# A nanobody against the Legionellales protein Lisr_2582

Arg92 of the target, the UPF0235 protein Lisr_2582 from Legionellales, sits just after a proline in a helix near the end of the chain. Its side chain is long and flexible, with a greasy stem and a positively charged tip. Further along the helix come Phe95, Lys99, Leu102 and Leu103, while a strand from Tyr10 to Leu13 supplies a mix of polar and nonpolar groups.

Target sequence: MSSQADNDWYKILTDGIELFLYIKPGSKKNEIIGLHAGKLKIKVNSPPQEGKANKVLIKFLSSKCNIPRSRFILRKGENSRIKTLFIHCEPRQIFSALKKDLLNL

The binder was a nanobody of 119 residues, numbered here straight along the chain rather than by an antibody scheme.

Starting design: QVQLVESGGGLVQAGGTLKLSCAASGSLSINMLLAWYRQAPGKQRELVASIISESNTDYADSVKGRFTISKDNAENTLYLRMNSLKPEDTAVYYCKAEDLLSSPDDDYWGQGTQVTVSS

Computed backbone of the complex, before any changes:
Amino acid sequence: MSSQADNDWYKILTDGIELFLYIKPGSKKNEIIGLHAGKLKIKVNSPPQEGKANKVLIKFLSSKCNIPRSRFILRKGENSRIKTLFIHCEPRQIFSALKKDLLNL
Amino acid sequence: QVQLVESGGGLVQAGGTLKLSCAASGSLSINMLLAWYRQAPGKQRELVASIISESNTDYADSVKGRFTISKDNAENTLYLRMNSLKPEDTAVYYCKAEDLLSSPDDDYWGQGTQVTVSS
Repeated sequence: MSSQADNDWYKILTDGIELFLYIKPGSKKNEIIGLHAGKLKIKVNSPPQEGKANKVLIKFLSSKCNIPRSRFILRKGENSRIKTLFIHCEPRQIFSALKKDLLNL
Repeated sequence: QVQLVESGGGLVQAGGTLKLSCAASGSLSINMLLAWYRQAPGKQRELVASIISESNTDYADSVKGRFTISKDNAENTLYLRMNSLKPEDTAVYYCKAEDLLSSPDDDYWGQGTQVTVSS
């Protein structure tokens, strides 16, 4: 049974997808670990300094989704653990790339 | 596997209102992106509106503020309320359901309903 938050972590737009993320820095590895308060929770292997976490986050998702980093636009939350990240892509690219992570939530 | 059937099209005067319905023969999953497309004569099919949930919708610029997409999960039905219709809205309107976790080859399309807006 799906929860109310299953589709709150993203917004489908005609030119791409916005992701609503909760970032936990200071981890040993980069990984998607679940949903938290309607956001996709991601651990990143970076120092707690938020500026460094942004670069690691975008590199991680770019590699995982096979989408060039230039397609990623951090719209909100540059200095916050709560971020809005826009990706200029077909939304199915994100869902295909994250399928295993999403099915394990 | 889902079958989609559109209804509610017809002839309407400019400035008028129509409500299109798209009935699904199977359950629509929460992860399905539901959408209305339209195709005017001699033009390519274009996205009009899309919905995942009431808080997760988007619209083509040409219809923003005039059209409203919605769905009723209990009735397995997608809707498009079209207000302030213009002759430029004349087209065949198609509903589409795609499961973002499945292959594009598994997408479902309706057969379309004609909307004609007279001046």

Nothing was tested at the bench: every structure was computed, and every effect was judged from a prediction. A script chose replacements in the binder, and each candidate was built on, and compared with, the best design up to that point, the incumbent. The starting design was the first incumbent, and it could not be placed on the target with any confidence.

## The three binding loops

The first candidate carried lysine in place of Asn56 in CDR2, with tryptophan in place of Leu100 and alanine in place of Ser102 in CDR3. The predicted effect was negative. It added a positive charge and a large aromatic ring, but like its parent it had no dependable position on the target, so there were no contacts to explain the drop.

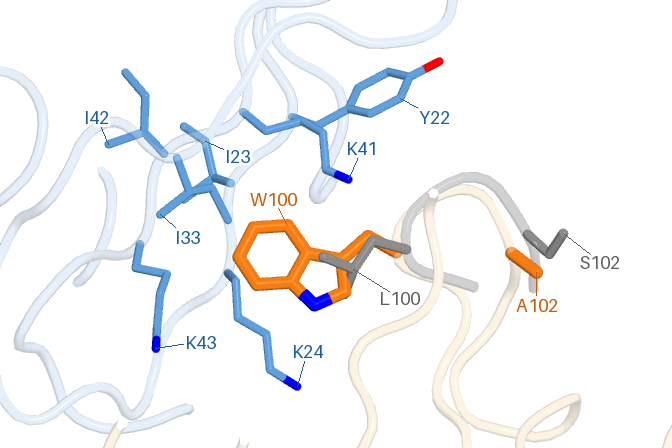
Tryptophan in place of Leu100 and alanine in place of Ser102, with the old binder overlaid on the new pose near target Tyr22 to Lys24 and Lys41 to Lys43; old side chains are gray, new ones orange and target residues blue. Each close-up shows one of several predicted models, with close polar atoms joined by dashes; only those that persist from model to model count as bonds in the text.

Next came arginine in place of Leu33 in CDR1, along with leucine in place of Ile52 and asparagine in place of Asp58 in CDR2, again with a negative predicted effect. These replacements made the binder more positive by adding one charge and neutralizing another. Its placement stayed uncertain, and none of them could be singled out.

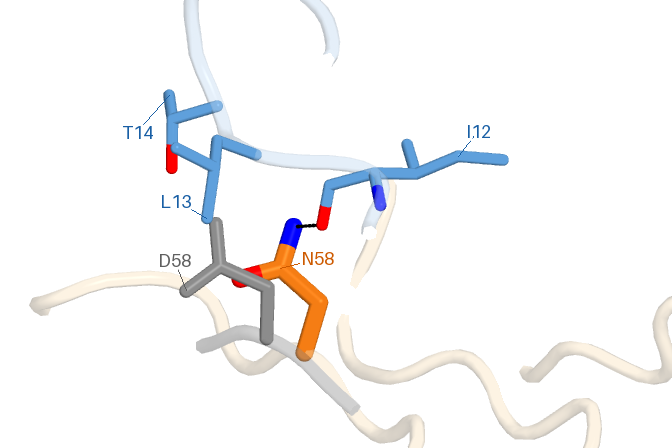
Asparagine in place of Asp58, shown with target Ile12, Leu13 and Thr14.

Methionine in place of Leu33 and serine in place of Asn56 also had a negative predicted effect. Both were mild changes, one keeping a nonpolar side chain and the other shortening a polar one. Neither this candidate nor the incumbent offered an interface reliable enough to interpret.

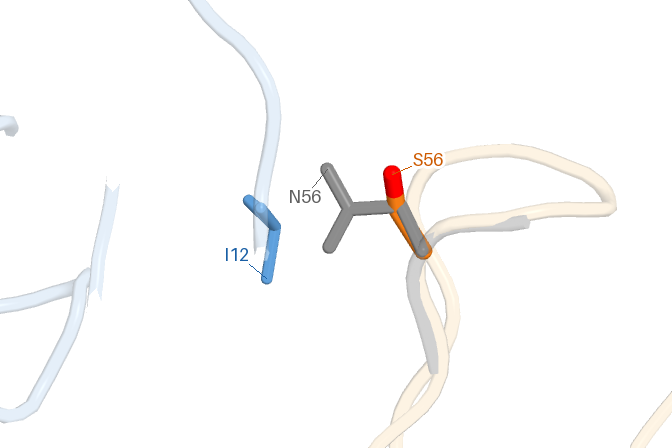
Serine in place of Asn56 near target Ile12, with the old binder overlaid on the new pose.

For tyrosine in place of Leu33 together with glutamate in place of Thr57, the predicted effect was negative too. A ring in CDR1 and an acid in CDR2 left the docking unresolved. Leu33 had now been exchanged for charged, flexible and aromatic residues, but always in company, so these results did not show that leucine was required.

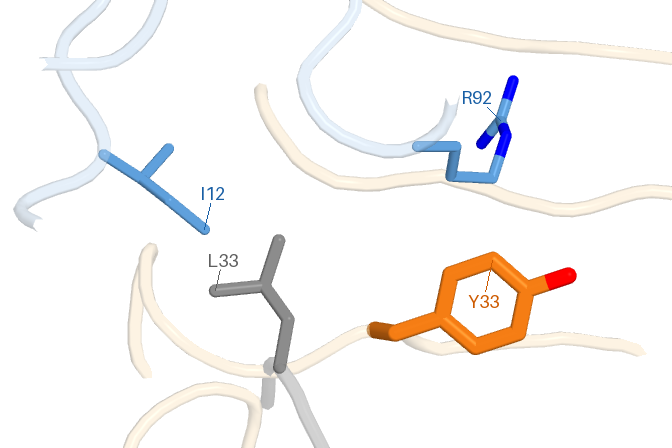
Tyrosine in place of Leu33, shown with target Ile12 and Arg92.

Lysine in place of Asp58 was then paired with tyrosine in place of Glu98 in CDR3, and the predicted effect was negative. The pair removed two acidic groups, but with no settled complex the loss could not be traced to any partner on the target. The starting design remained the incumbent.

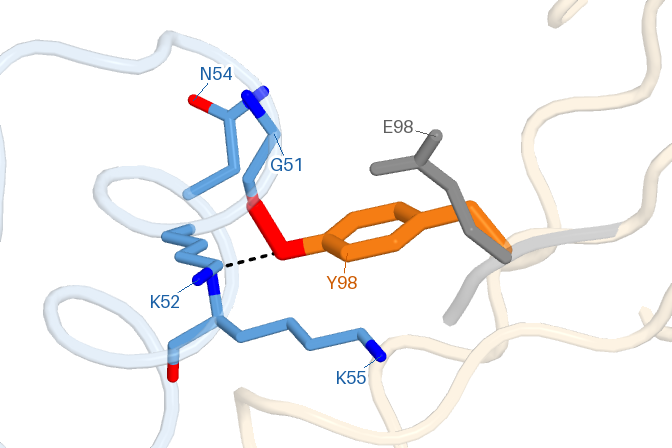
Tyrosine in place of Glu98 near target Gly51, Lys52, Asn54 and Lys55, with the old binder overlaid on the new pose.

Serine in place of Ile30 in CDR1 and tyrosine in place of Leu101 in CDR3 gave a positive predicted effect. Where the incumbent had lacked a credible pose, this candidate had one. Tyr101 lay against Phe95, Lys99 and Leu102 of the target helix, while Ser30 only grazed the target's Ser2 and Asn7.

A tyrosine ring suits such a patch, since it offers a broad face to aromatic and aliphatic neighbours, including the stem of a lysine. That made Tyr101 the likelier contributor, although the two replacements were not separated. Both were kept in the new incumbent.

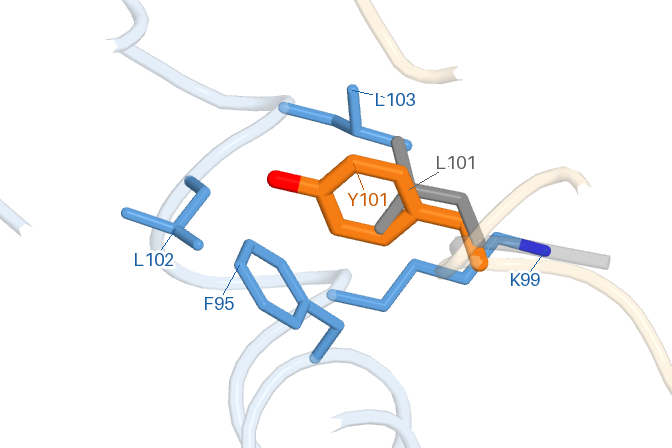
Tyrosine in place of Leu101, shown with target Phe95, Lys99, Leu102 and Leu103.

## The target's helix and strand

The next candidate had proline in place of Asp58, aspartate in place of Glu98 and serine in place of Tyr101. Its predicted effect was strongly negative, and the pose was no longer dependable. In the incumbent, Asp58 had rested on the target's Leu13 and Thr14 and hydrogen-bonded to the latter, including its backbone. Glu98 had lain along the target's Arg92 and formed a salt bridge with it, and Tyr101 had covered the helix patch.

Any of the three could have been responsible. Proline restricts the backbone and lacks an amide hydrogen, aspartate keeps the charge of glutamate with less reach, and serine has little of the packing surface of tyrosine.

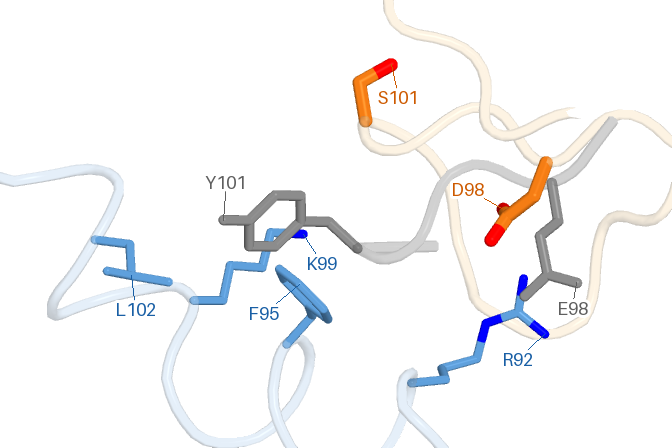
Aspartate in place of Glu98 and serine in place of Tyr101, overlaid on the earlier design's pose with target Arg92, Phe95, Lys99 and Leu102.

Tyrosine in place of both Pro104 and Asp107 in CDR3 likewise produced a large negative predicted effect. Both original residues had met the target's Arg92, the proline by packing and the aspartate through a salt bridge. With two bulky, neutral rings there, the binder had no reliable placement. Lost charge pairing and a disturbed loop were both plausible causes.

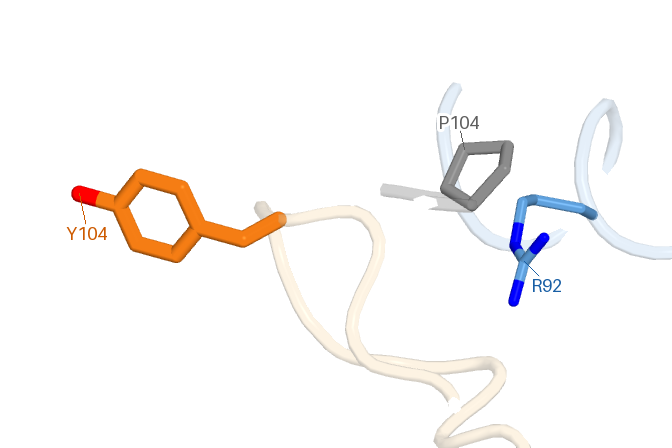
Tyrosine in place of Pro104, overlaid on the earlier design's pose with target Arg92.

Histidine in place of Tyr59, alone in CDR2, had a positive predicted effect. The tyrosine had only brushed the target's Thr14, and the smaller, more polar histidine did the same. Elsewhere, the binder's Ile52 lost its packing against the target's Tyr10. The contacts therefore did not account for the gain, but His59 passed into the incumbent.

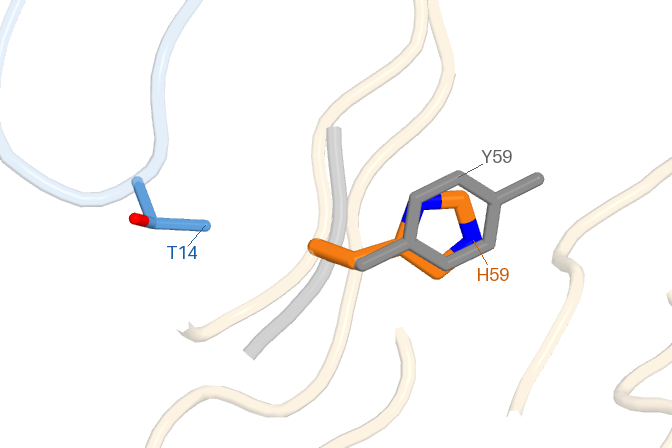
Histidine in place of Tyr59, shown with target Thr14.

With arginine in place of Leu33, serine in place of Glu98 and asparagine in place of Asp99, the predicted effect was negative. Arg33 packed against the target's Ile12 as the leucine had. Ser98 scarcely reached the target's Arg92, giving up the packing and salt bridge of the glutamate, whereas Asn99 made a hydrogen bond from its backbone to that arginine, which Asp99 had only skimmed.

The rest of the interface shifted too. The binder's Ser30 gained a backbone hydrogen bond to the target's Asn7, and Ile52 gained packing on Asn7 and Tyr10. Meanwhile, framework Leu47 came off the target's Thr14, and the backbone of the binder's Thr57 lost its hydrogen bond to Lys11. Stripping acids from around Arg92 was a reasonable explanation for the decline, though not an isolated one, and the incumbent stood.

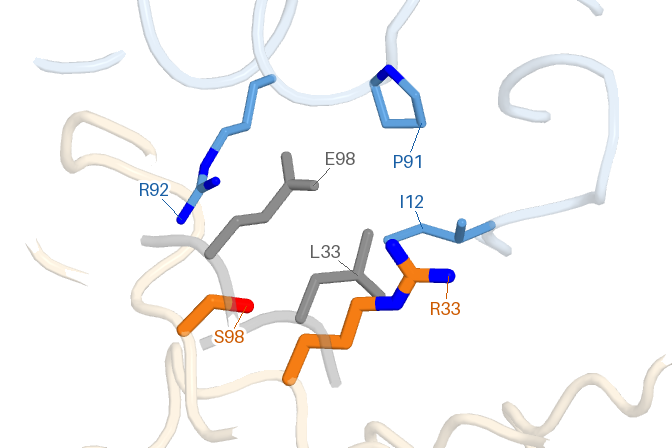
Arginine in place of Leu33 and serine in place of Glu98, shown with target Ile12, Pro91 and Arg92.

## CDR3 beside Arg92

Leucine in place of Pro104, with nothing else changed, had a strongly negative predicted effect. The proline's packing on the target's Arg92 gave way to a model with no trustworthy pose. Leucine is also nonpolar, so greasiness alone was evidently not enough. Proline's compact ring ties down the backbone, and it may have held CDR3 in a shape that fitted around the arginine.

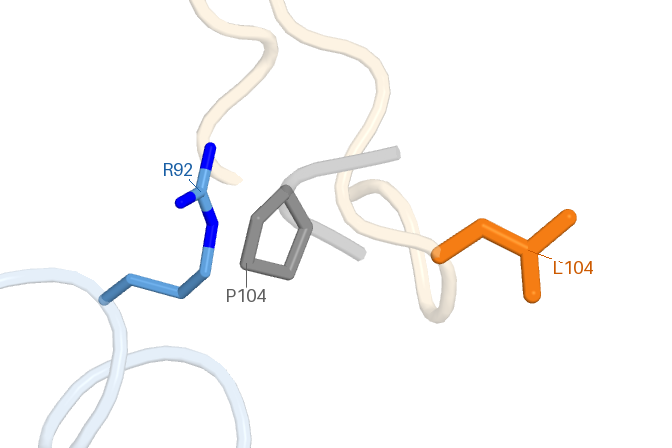
Leucine in place of Pro104, overlaid on the earlier design's pose with target Arg92.

One residue away, threonine in place of Ser103 was essentially neutral in its predicted effect. Both side chains made only glancing contact with the target's Arg92. There seemed to be room for an extra methyl group but little for it to do, and the incumbent kept its serine.

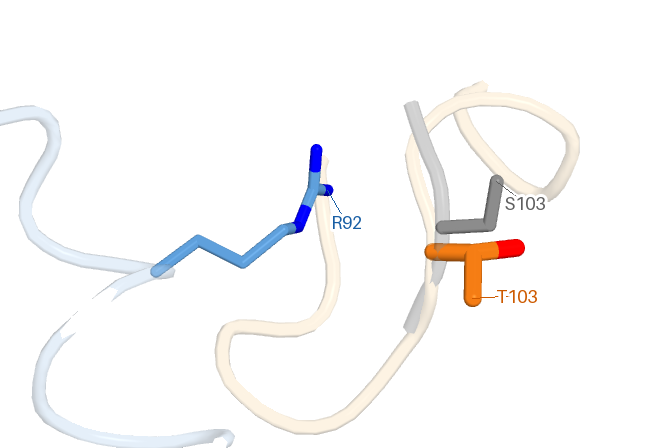
Threonine in place of Ser103, shown with target Arg92.

## The CDR2 and CDR3 contact surfaces

Glycine in place of Ser29 in CDR1, alanine in place of Asp58 and glycine in place of Ser102 together had a positive predicted effect. Position 29 made no lasting contact with the target in either form. Ala58 gave up the aspartate's hydrogen bonds to the target's Thr14, but packed against Ile12 as well as Leu13 and Thr14, while the binder's Leu33 lost its contact with Ile12. Gly102 kept the hydrogen bond to the target's Arg92 that Ser102 had made through its backbone.

A small methyl group may have suited this partly nonpolar stretch of strand better than a carboxylate, which is costly to remove from water. The credit could not be divided, but the hydrogen bonds of Asp58 had proved dispensable in this combination. All three replacements were carried forward.

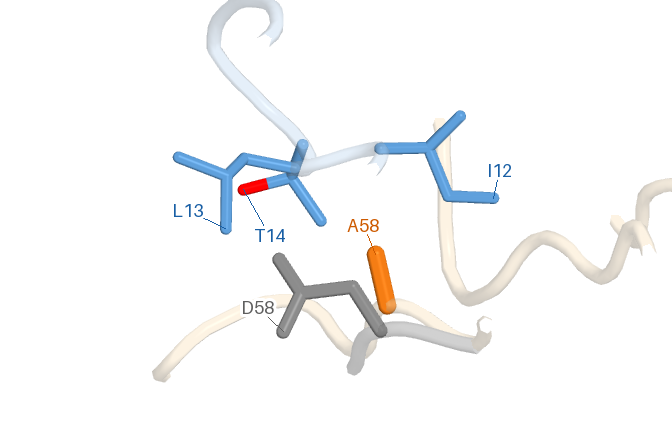
Alanine in place of Asp58, shown with target Ile12, Leu13 and Thr14.

A large negative predicted effect followed from asparagine in place of Ser53 in CDR2, tyrosine in place of Leu100 and aspartate in place of Gly102. In the incumbent, Ser53 had lightly touched the target's Gln4 and Asn7, Leu100 had packed on Phe95, and the backbone of Gly102 had bonded to Arg92. The candidate could not be docked with confidence. Every replacement added bulk, so crowding was a possible cause, and a new acid beside the arginine did not rescue it.

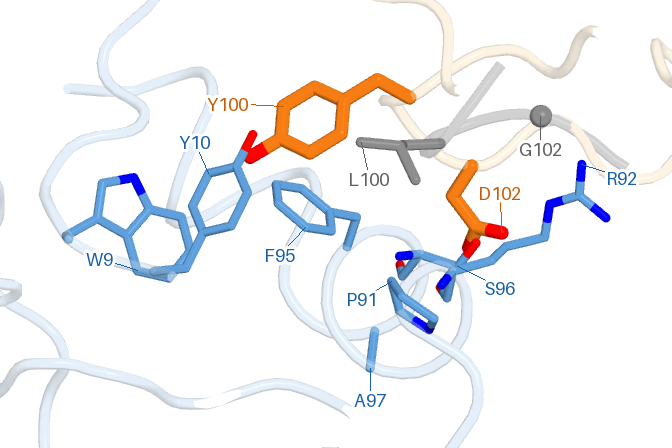
Tyrosine in place of Leu100 and aspartate in place of Gly102, overlaid on the earlier design's pose with target residues including Tyr10, Pro91, Arg92 and Phe95.

Alanine in place of Asp99, lysine in place of Gly102 and leucine in place of Pro104 were strongly negative in their combined predicted effect. All three original residues had bordered the target's Arg92, through a slight touch, a backbone hydrogen bond and packing respectively, and no convincing pose survived. Removing an acid and adding a base near an arginine would be expected to hurt. However, Leu104 alone had already been very damaging, so the result said little about the other two.

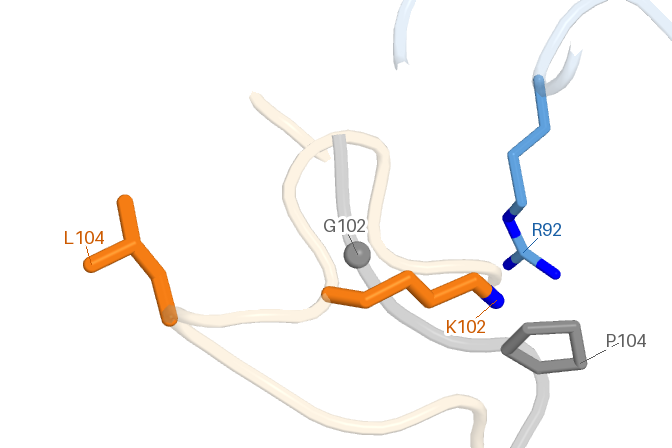
Lysine in place of Gly102 and leucine in place of Pro104, overlaid on the earlier design's pose with target Arg92.

The predicted effect of tyrosine in place of Ser50, glutamate in place of Ile52 and aspartate in place of Ser103 was also sharply negative. In the incumbent's CDR2, Ser50 had just reached the target's Ile12, and Ile52 had packed against Asn7, Tyr10 and Ile12; in CDR3, Ser103 had grazed Arg92. The candidate's placement became uncertain. A charge at a largely nonpolar contact, with a big ring added nearby, probably suited the strand poorly, although Asp103 could not be cleared of blame.

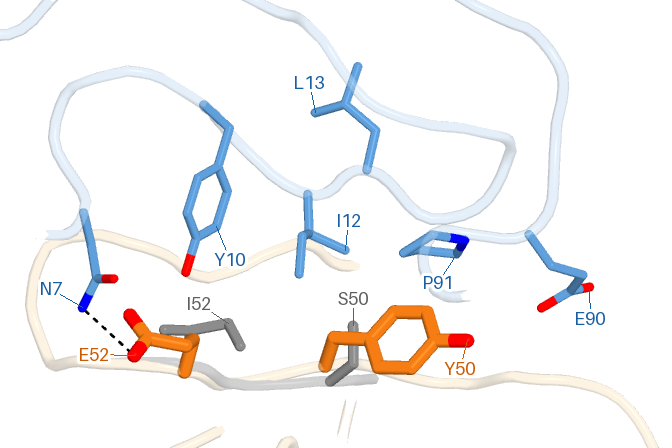
Glutamate in place of Ile52 and tyrosine in place of Ser50, shown with target Asn7, Tyr10, Ile12, Leu13, Glu90 and Pro91.

Tryptophan in place of Pro104, by itself, had a strongly negative predicted effect. Here the pose was still interpretable: the tryptophan packed on the target's Arg92 as the proline had, and the binder's Ser103 even gained a backbone hydrogen bond to it. Those contacts did not explain the loss. Taken with the leucine and tyrosine candidates, the result suggested that proline's small size or backbone restraint mattered more than simply touching the arginine.

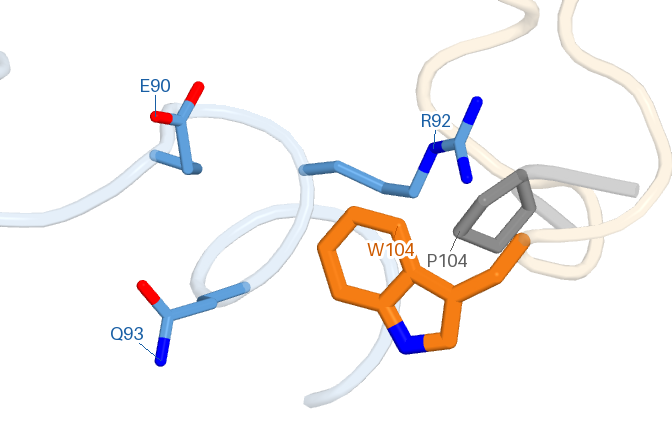
Tryptophan in place of Pro104, shown with target Glu90, Arg92 and Gln93.

## The interface as a whole

The best design overall carried six replacements: glycine in place of Ser29, serine in place of Ile30, alanine in place of Asp58, histidine in place of Tyr59, tyrosine in place of Leu101 and glycine in place of Ser102. It was predicted to be far better than the starting design, though its modelled interface was only moderately certain.

Final design: QVQLVESGGGLVQAGGTLKLSCAASGSLGSNMLLAWYRQAPGKQRELVASIISESNTAHADSVKGRFTISKDNAENTLYLRMNSLKPEDTAVYYCKAEDLYGSPDDDYWGQGTQVTVSS

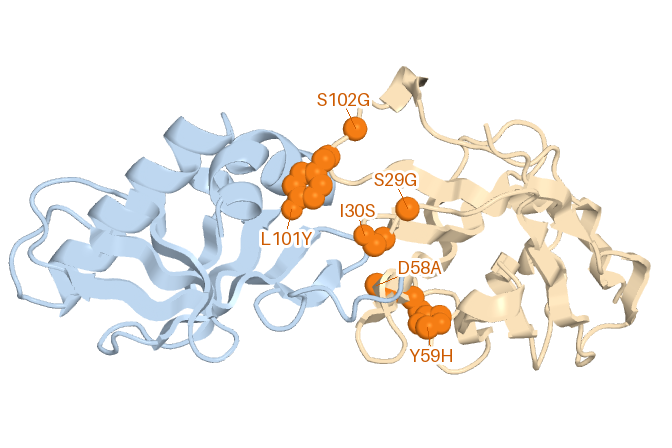
The whole final complex, with the target pale blue, the binder pale orange and the side chains that differ from the start as orange spheres.

On the target's helix, the predictions favored a CDR3 that surrounded Arg92. The binder's Glu98 and Asp107 supplied salt bridges, Gly102 a backbone hydrogen bond and Pro104 a compact packing surface. The evidence was firmest for the proline, since the acids were only ever changed in groups. Further along, the target took nonpolar surface, with the binder's Leu100 on Phe95 and the ring of Tyr101 across Phe95, Lys99, Leu102 and Leu103.

Along the target's strand, the predictions favored modest nonpolar side chains combined with main-chain hydrogen bonding. The binder's Ile52 packed on Asn7, Tyr10 and Ile12, Ala58 on Ile12 through Thr14, and Leu47 on Thr14. Its Asn56 lay against Lys11 and bonded to the target backbone at Tyr10 and Ile12, while the backbone of Thr57 bonded to Lys11. Histidine was preferred to tyrosine at binder position 59, for no visible reason.

Above all, the predictions argued against exchanging the binder's Pro104 for a larger residue. More tentatively, because these changes came in combination, they argued against shortening or removing the acids that pair with Arg92, shrinking Tyr101, putting a charge at position 52 or 102, and adding bulk at position 50 or 100.